Side-chain changes in a minibinder against a bacterial DUF1214 domain-containing protein

Target sequence: MPDWDPVSQGKVRDALNALAPLRGDDKGAMFGTRAEVDPVAHLIGTAIGWGGNPDYAAVYKSFYPKDNDGKTVHKLTVKDVPVDGFWSVSVYNAKGFFEKNDLNAYSLNNLTARPNSDGSFTVQFGGCREGTPNCLPIVEGWNYTVRLYRPRKEILDGGWKLPEAQRGN

Starting binder sequence: GFLYRTVIVEVDGDEYEVSAVYDPDTETVYLLGLWIIDDNGEKIVSPLSNVDELSEELEDKLVDASRDAIKEELS

The two are predicted to dock like this:
Amino acid sequence: MPDWDPVSQGKVRDALNALAPLRGDDKGAMFGTRAEVDPVAHLIGTAIGWGGNPDYAAVYKSFYPKDNDGKTVHKLTVKDVPVDGFWSVSVYNAKGFFEKNDLNAYSLNNLTARPNSDGSFTVQFGGCREGTPNCLPIVEGWNYTVRLYRPRKEILDGGWKLPEAQRGN
Amino acid sequence: GFLYRTVIVEVDGDEYEVSAVYDPDTETVYLLGLWIIDDNGEKIVSPLSNVDELSEELEDKLVDASRDAIKEELS
Repeated sequence: MPDWDPVSQGKVRDALNALAPLRGDDKGAMFGTRAEVDPVAHLIGTAIGWGGNPDYAAVYKSFYPKDNDGKTVHKLTVKDVPVDGFWSVSVYNAKGFFEKNDLNAYSLNNLTARPNSDGSFTVQFGGCREGTPNCLPIVEGWNYTVRLYRPRKEILDGGWKLPEAQRGN
Repeated sequence: GFLYRTVIVEVDGDEYEVSAVYDPDTETVYLLGLWIIDDNGEKIVSPLSNVDELSEELEDKLVDASRDAIKEELS
């Protein structure tokens, strides 16, 4: 078993997620889960993503943008996310923790976020000014995790692919 | 429908600010994020802010405490 301290857990998770495309990348993004399992099975589940279980409460995927210098603005737009629940986006520092910021803004979800006129949502990472909708501050080494609660089959089998944040402005 | 709430709860002697979603139809609680709160009421940077890193035992206790707190607010 790997050491369960927070830094080691983050490194193991990152390593497993980096290998996920080699295993089943023809299905799109690999997602983790919070199933009730022993610690080894849990680590495997979070990196590989287990589909087809109707009691599956949530899946998640972490992203590490190439230009994560804390200054380059990124935007993520999602539409028609196929969940029976909801989705969230959280921003973490290089260690995998929340980084305290003056906006007290660390995550958002589709229940509280402002939709675009077509029903899509655009999340902005960095460059947060007064009035910027759905904006999460970033720092050098930042990364983000999208969590999908009550995911439908097409998330689990790769029929729907989670978009990645792109450099914006 | 789903209700987003932030609640303050105590588990095993530690105080947490929990961001959660509550489904009143099933009384299911989904943890979105949390902070440990120190004795001065200040948020502490913690690896536990990533809810995917919670132990199953701590997660279950936070879910139960958050459900009780949310239901109290709604009553």

All structures and all gains or losses in binding described here are computed predictions, unconfirmed by measurement.

1. Changing binder phenylalanine 2 to asparagine, glutamate 53 to serine and glutamate 59 to glutamine is predicted to weaken binding. Phe2 lies against target Gly85, Phe86 and Leu111, whereas the small, polar Asn2 keeps only Leu111. Gln59 gives up a salt bridge to target Arg34, and position 53 has no steady partner either way. Either loss may matter. The starting design remains the parent, the best design so far, on which the next candidate is built.

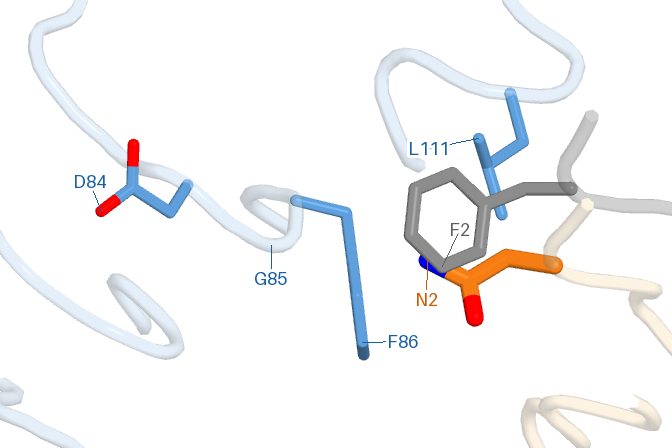
Phenylalanine 2 to asparagine near target Gly85, Phe86 and Leu111, with the old side chain gray, the new one orange and target residues blue. Throughout, dashed lines are the polar contacts of just the one model drawn; a bond that most other predictions lack is treated as absent in the text.

2. Threonine 28 to isoleucine is predicted to strengthen binding. Thr28, on the binder's third strand, has no lasting contact, but Ile28 rests against target Asp55 and Tyr56. The added nonpolar surface probably outweighs the contacts that neighboring residues lose as the binder shifts. This candidate becomes the parent.

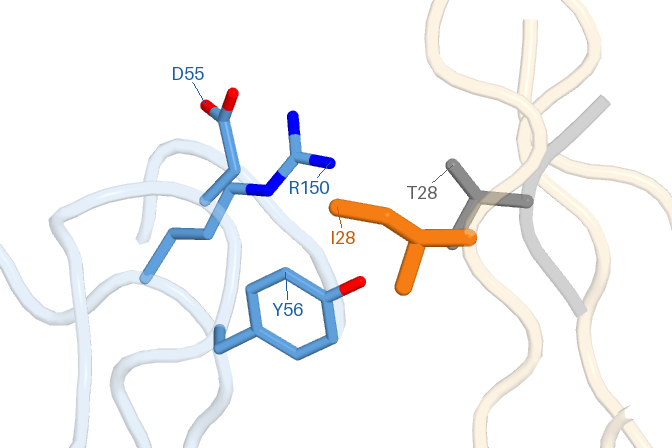
Threonine 28 to isoleucine, with target Asp55, Tyr56 and Arg150.

3. Together, tryptophan 35 to phenylalanine and leucine 48 to aspartate are predicted to weaken binding. The smaller ring still meets target Phe98 and Tyr106 but no longer reaches Lys100, while Asp48 loses a faint contact with target Phe97. Reduced packing is a plausible cause, though the two effects cannot be separated.

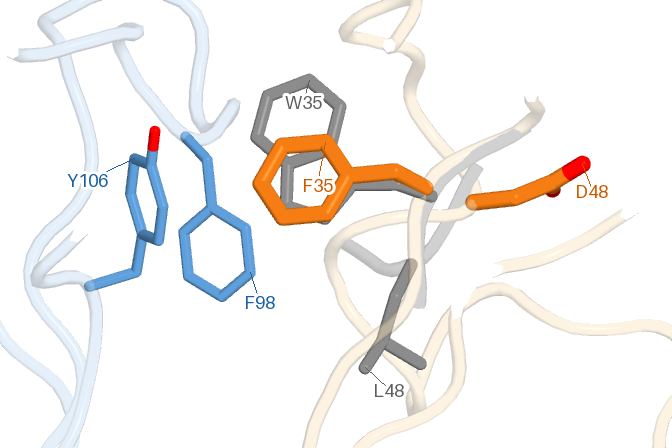
Tryptophan 35 to phenylalanine and leucine 48 to aspartate, with target Phe98 and Tyr106 and the old binder overlaid on the new pose.

4. Leucine 31 to isoleucine with glutamate 53 to tyrosine is predicted to strengthen binding. Both positions only graze the target before and after, so their own contacts do not explain the gain. As the binder resettles, its Val45 meets target Lys100 and its Asn50 hydrogen-bonds to the backbone of target Gly96. Both changes are kept.

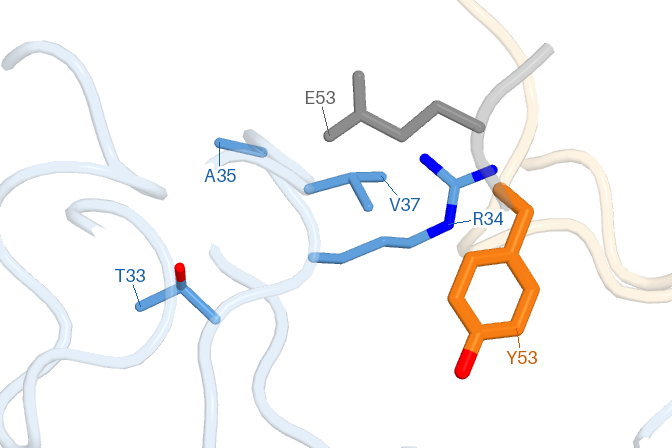
Glutamate 53 to tyrosine, with target Thr33, Arg34, Ala35 and Val37.

5. Serine 46 to aspartate is predicted to weaken binding. Either residue at this loop position merely brushes target Phe97. The binder moves, but the contacts offer no clear reason for the loss.

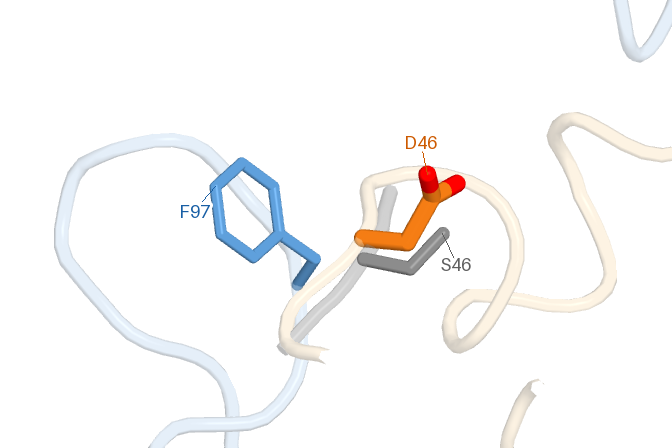
Serine 46 to aspartate beside target Phe97.

6. Glutamate 56 to glutamine is predicted to leave binding about the same. This helix position has no steady target partner in either form. Elsewhere, the binder's loop trades some packing on target Phe97 and Lys100 for contacts with Gly96, Phe98 and Tyr106, perhaps an even exchange. The parent stays.

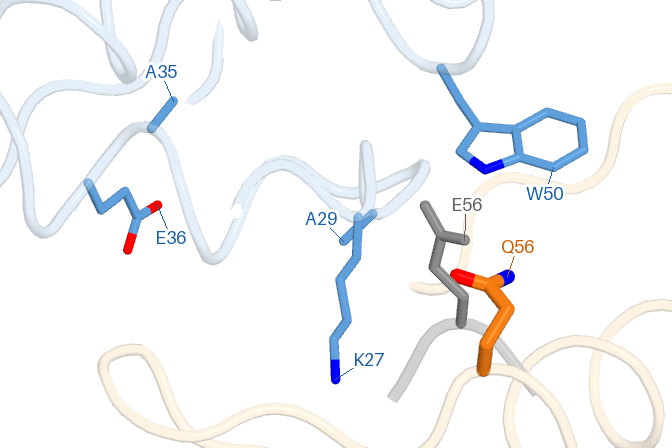
Glutamate 56 to glutamine, with target Lys27, Glu36 and Trp50.

7. Valine 45 to glutamine, serine 46 to aspartate and glutamate 59 to leucine are jointly predicted to strengthen binding. Val45 lies against target Phe97 and Lys100. The longer, polar Gln45 keeps the Phe97 contact and adds hydrogen bonds to target Glu99 and the backbone of Phe98 and Lys100. Asp46 and Leu59 gain no contacts, so this network is the likeliest explanation, although it is not tested alone here. All three changes pass into the parent.

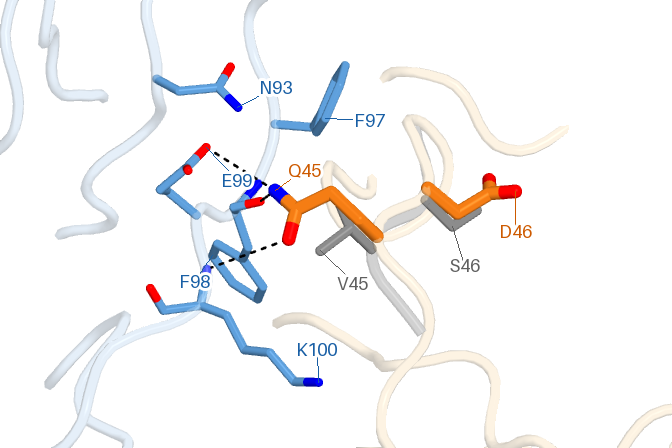
Valine 45 to glutamine and serine 46 to aspartate, with target Phe97, Phe98, Glu99 and Lys100.

8. Lysine 43 to histidine plus serine 49 to glutamate is predicted to weaken binding greatly. Lys43 hydrogen-bonds to target Asn104 and, through its backbone, to target Lys100, while Ser49 bonds to the backbone of target Phe98. Neither replacement keeps these bonds. Binder Gln45 and Asn50 also lose bonds, which suggests that the loop fits as a unit.

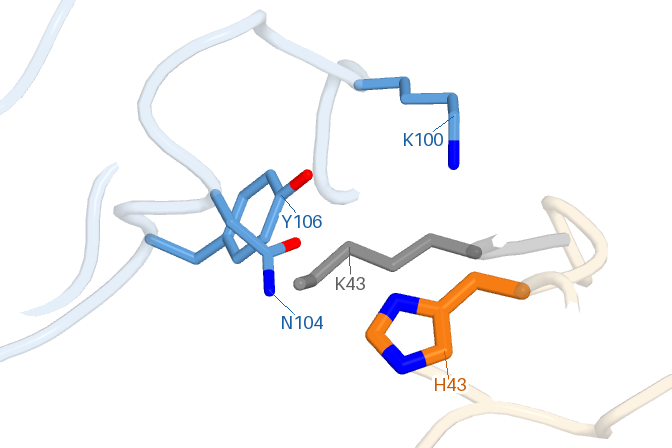
Lysine 43 to histidine, with target Lys100, Asn104 and Tyr106.

9. On its own, tyrosine 30 to glycine is predicted to weaken binding severely. Tyr30 sets its ring against target Phe86 and Tyr149 and hydrogen-bonds to target Arg150 and the Asp55 backbone. Glycine removes the whole side chain and may also loosen the strand. This candidate cannot be placed reliably on the target.

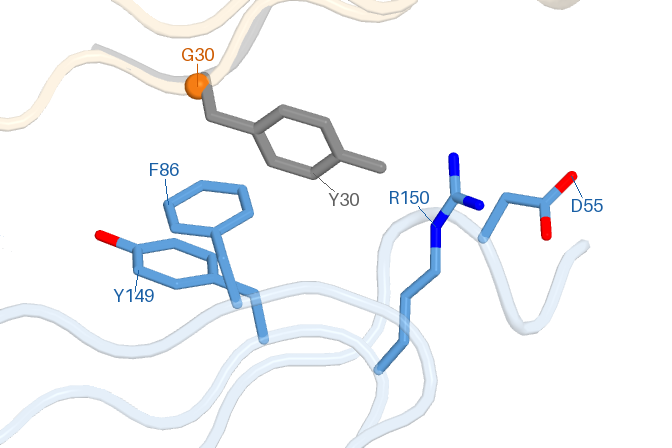
Tyrosine 30 to glycine, overlaid on the parent's pose, with target Asp55, Phe86, Tyr149 and Arg150.

10. Combining valine 21 to methionine, isoleucine 31 to glutamine and leucine 32 to isoleucine is predicted to weaken binding sharply. Met21 adds a contact with target Asn109 and Gln31 stays marginal, but the differently branched Ile32 loses target Tyr149. Binder Ile28 and Tyr30 also disengage from target Asp55. The reshaped sheet seems to fit less well, though no single change can be blamed.

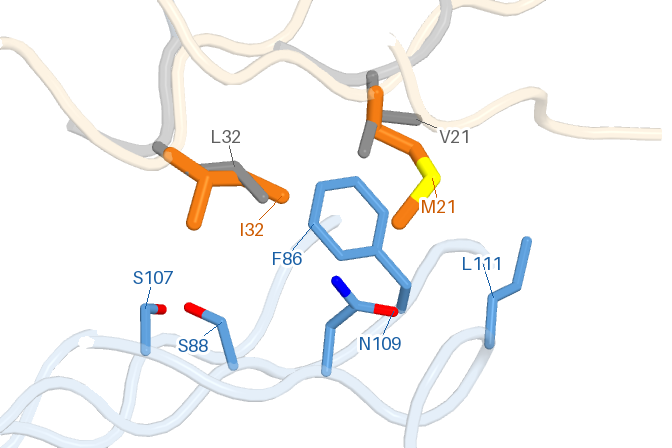
Leucine 32 to isoleucine and valine 21 to methionine, with target Phe86, Asn109 and Leu111 and the old binder overlaid on the new pose.

11. Isoleucine 28 to phenylalanine with serine 49 to methionine is predicted to weaken binding greatly. Phe28 still meets target Asp55 and Tyr56. Met49, however, loses the hydrogen bond to the target's Phe98 backbone, and binder Gln45 loses its bond to target Glu99. As in candidate 8, a long side chain may fit poorly at position 49, but both candidates carry a second change.

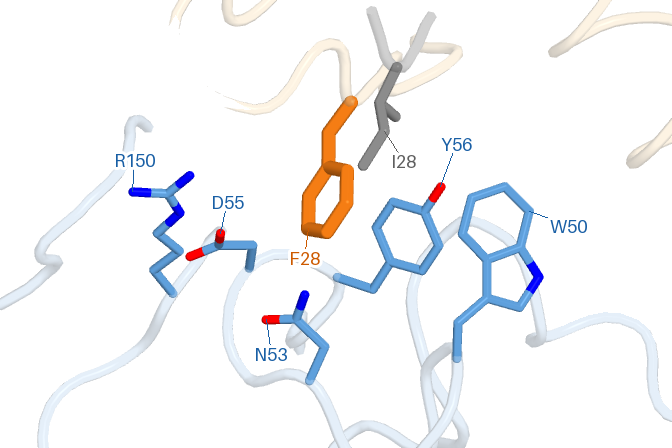
Isoleucine 28 to phenylalanine, with target Asp55, Tyr56 and Arg150.

12. Tyrosine 53 to isoleucine is predicted to weaken binding by a wide margin. Tyr53 only skims target Lys95 and Gly96, and Ile53 has no steady contact, a difference too small to explain the result. The effect may be indirect, through loop shape: binder Ser49 leaves target Phe98, and binder Gln45 loses its bond to target Glu99.

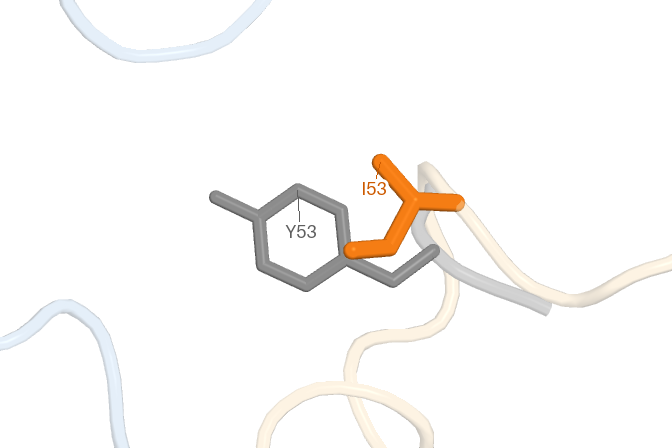
Tyrosine 53 to isoleucine, with the old binder overlaid on the new pose and no target residue close enough to draw.

13. Tyrosine 30 to phenylalanine, leucine 34 to valine and asparagine 50 to threonine are together predicted to weaken binding severely. Phe30 keeps the ring packing but lacks the hydroxyl, and the bonds to target Asp55 and Arg150 disappear. Thr50 loses asparagine's packing on target Tyr92 and Phe97 and its bonds to Gly96 and Arg147. Val34 drops only a faint contact with target Phe98, so the losses at binder positions 30 and 50 probably dominate.

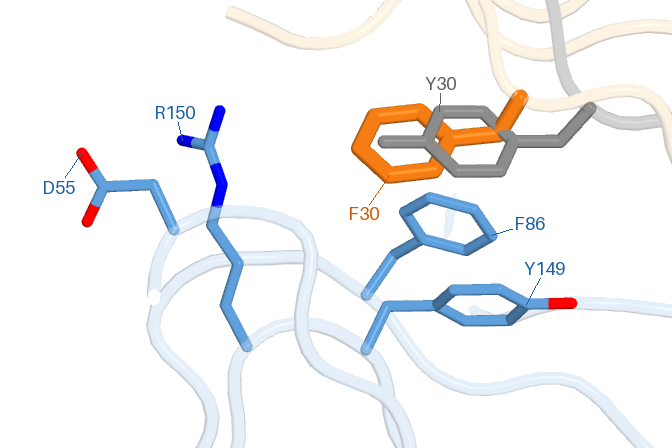
Tyrosine 30 to phenylalanine, with target Asp55, Phe86, Tyr149 and Arg150.

14. Pairing glycine 33 to lysine with glutamine 45 to threonine is predicted to weaken binding greatly. Lys33 gains packing against target Phe98, but Thr45 makes none of glutamine's hydrogen bonds, probably because it is too short. Binder Trp35 also loses target Lys100, and binder Ser49 its bond to target Phe98.

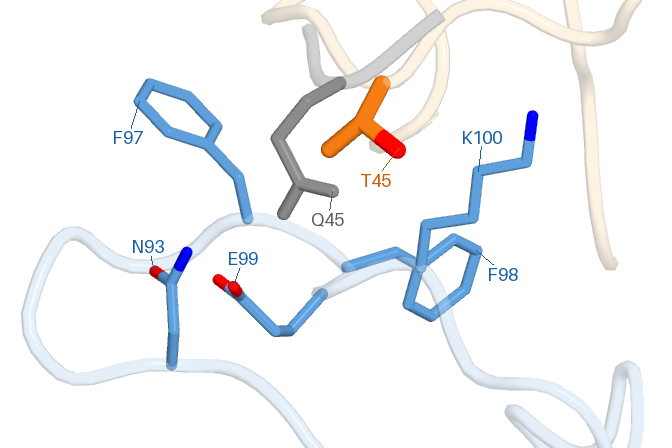
Glutamine 45 to threonine, with target Phe97, Phe98, Glu99 and Lys100.

15. Changing glutamine 45 to arginine, asparagine 50 to glycine and aspartate 60 to glutamate is predicted to weaken binding sharply. No reliable bound arrangement emerges, so the new contacts are unknown. Binder Asp60 has no steady partner in the parent, which points toward the loss of the two hydrogen-bonding amides.

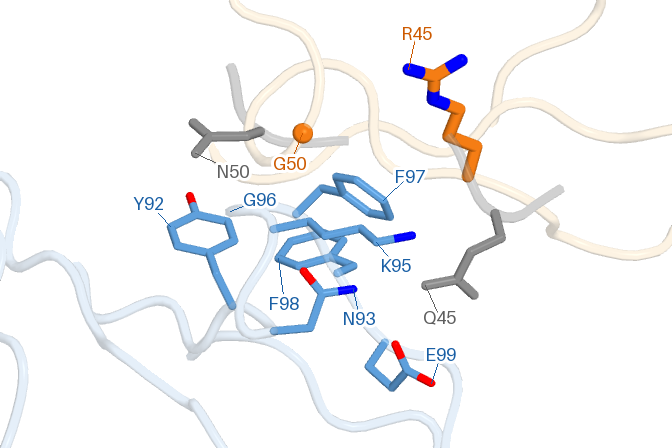
Glutamine 45 to arginine and asparagine 50 to glycine, overlaid on the parent's pose, with target Tyr92, Gly96, Phe97, Phe98 and Glu99.

16. Glutamine 45 to tyrosine is predicted to weaken binding. The ring lies against target Phe98, Glu99, Lys100 and Tyr106, with a hydrogen bond to the last. Yet glutamine's bonds are gone, and binder Trp35 loses target Lys100. Broader packing apparently does not make up for a well-placed amide.

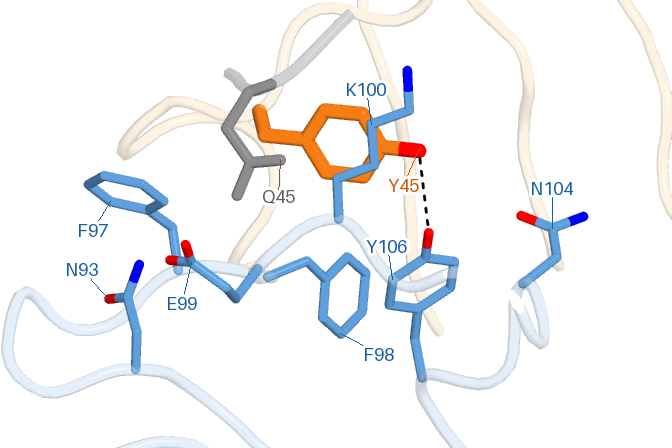
Glutamine 45 to tyrosine, with target Phe98, Glu99, Lys100 and Tyr106.

The best design is candidate 7, which carries Ile28, Ile31, Gln45, Asp46, Tyr53 and Leu59. It is predicted to bind far more strongly than the starting design, with a confidently modelled interface.

Final binder sequence: GFLYRTVIVEVDGDEYEVSAVYDPDTEIVYILGLWIIDDNGEKIQDPLSNVDYLSEELLDKLVDASRDAIKEELS

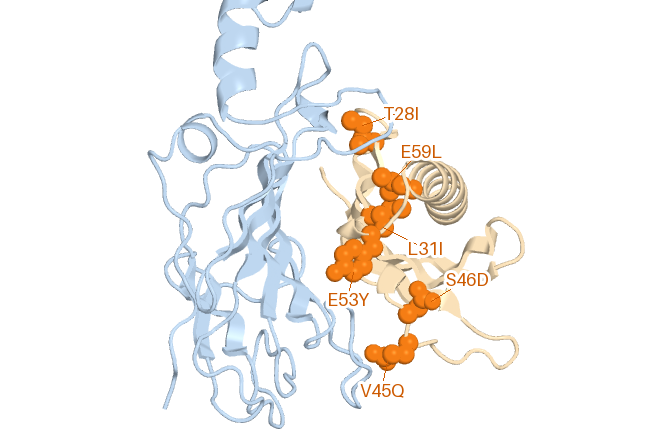
The final complex, with the target pale blue, the binder pale orange and side chains that differ from the start as orange spheres.

The predictions favor a binder that holds two regions of this target. In the first, binder Phe2, Val21 and Leu32 cover the surface around target Phe86 with nonpolar side chains, and Ile28 extends the packing to target Asp55 and Tyr56. Binder Tyr30 anchors this region, supplying both an aromatic ring and hydrogen bonds.

In the second, around target Gly96 to Lys100, the predictions favor a broad ring at binder Trp35 and a loop of well-matched polar groups: Lys43, the amides of Gln45 and Asn50, and the small Ser49. Binder Tyr53 is preferred over isoleucine despite its slight contact. The changes to avoid are those that strip the ring from position 30, trade the amide at 45 for bulk, or disturb the loop's hydrogen bonds to the target backbone, even when they add packing elsewhere.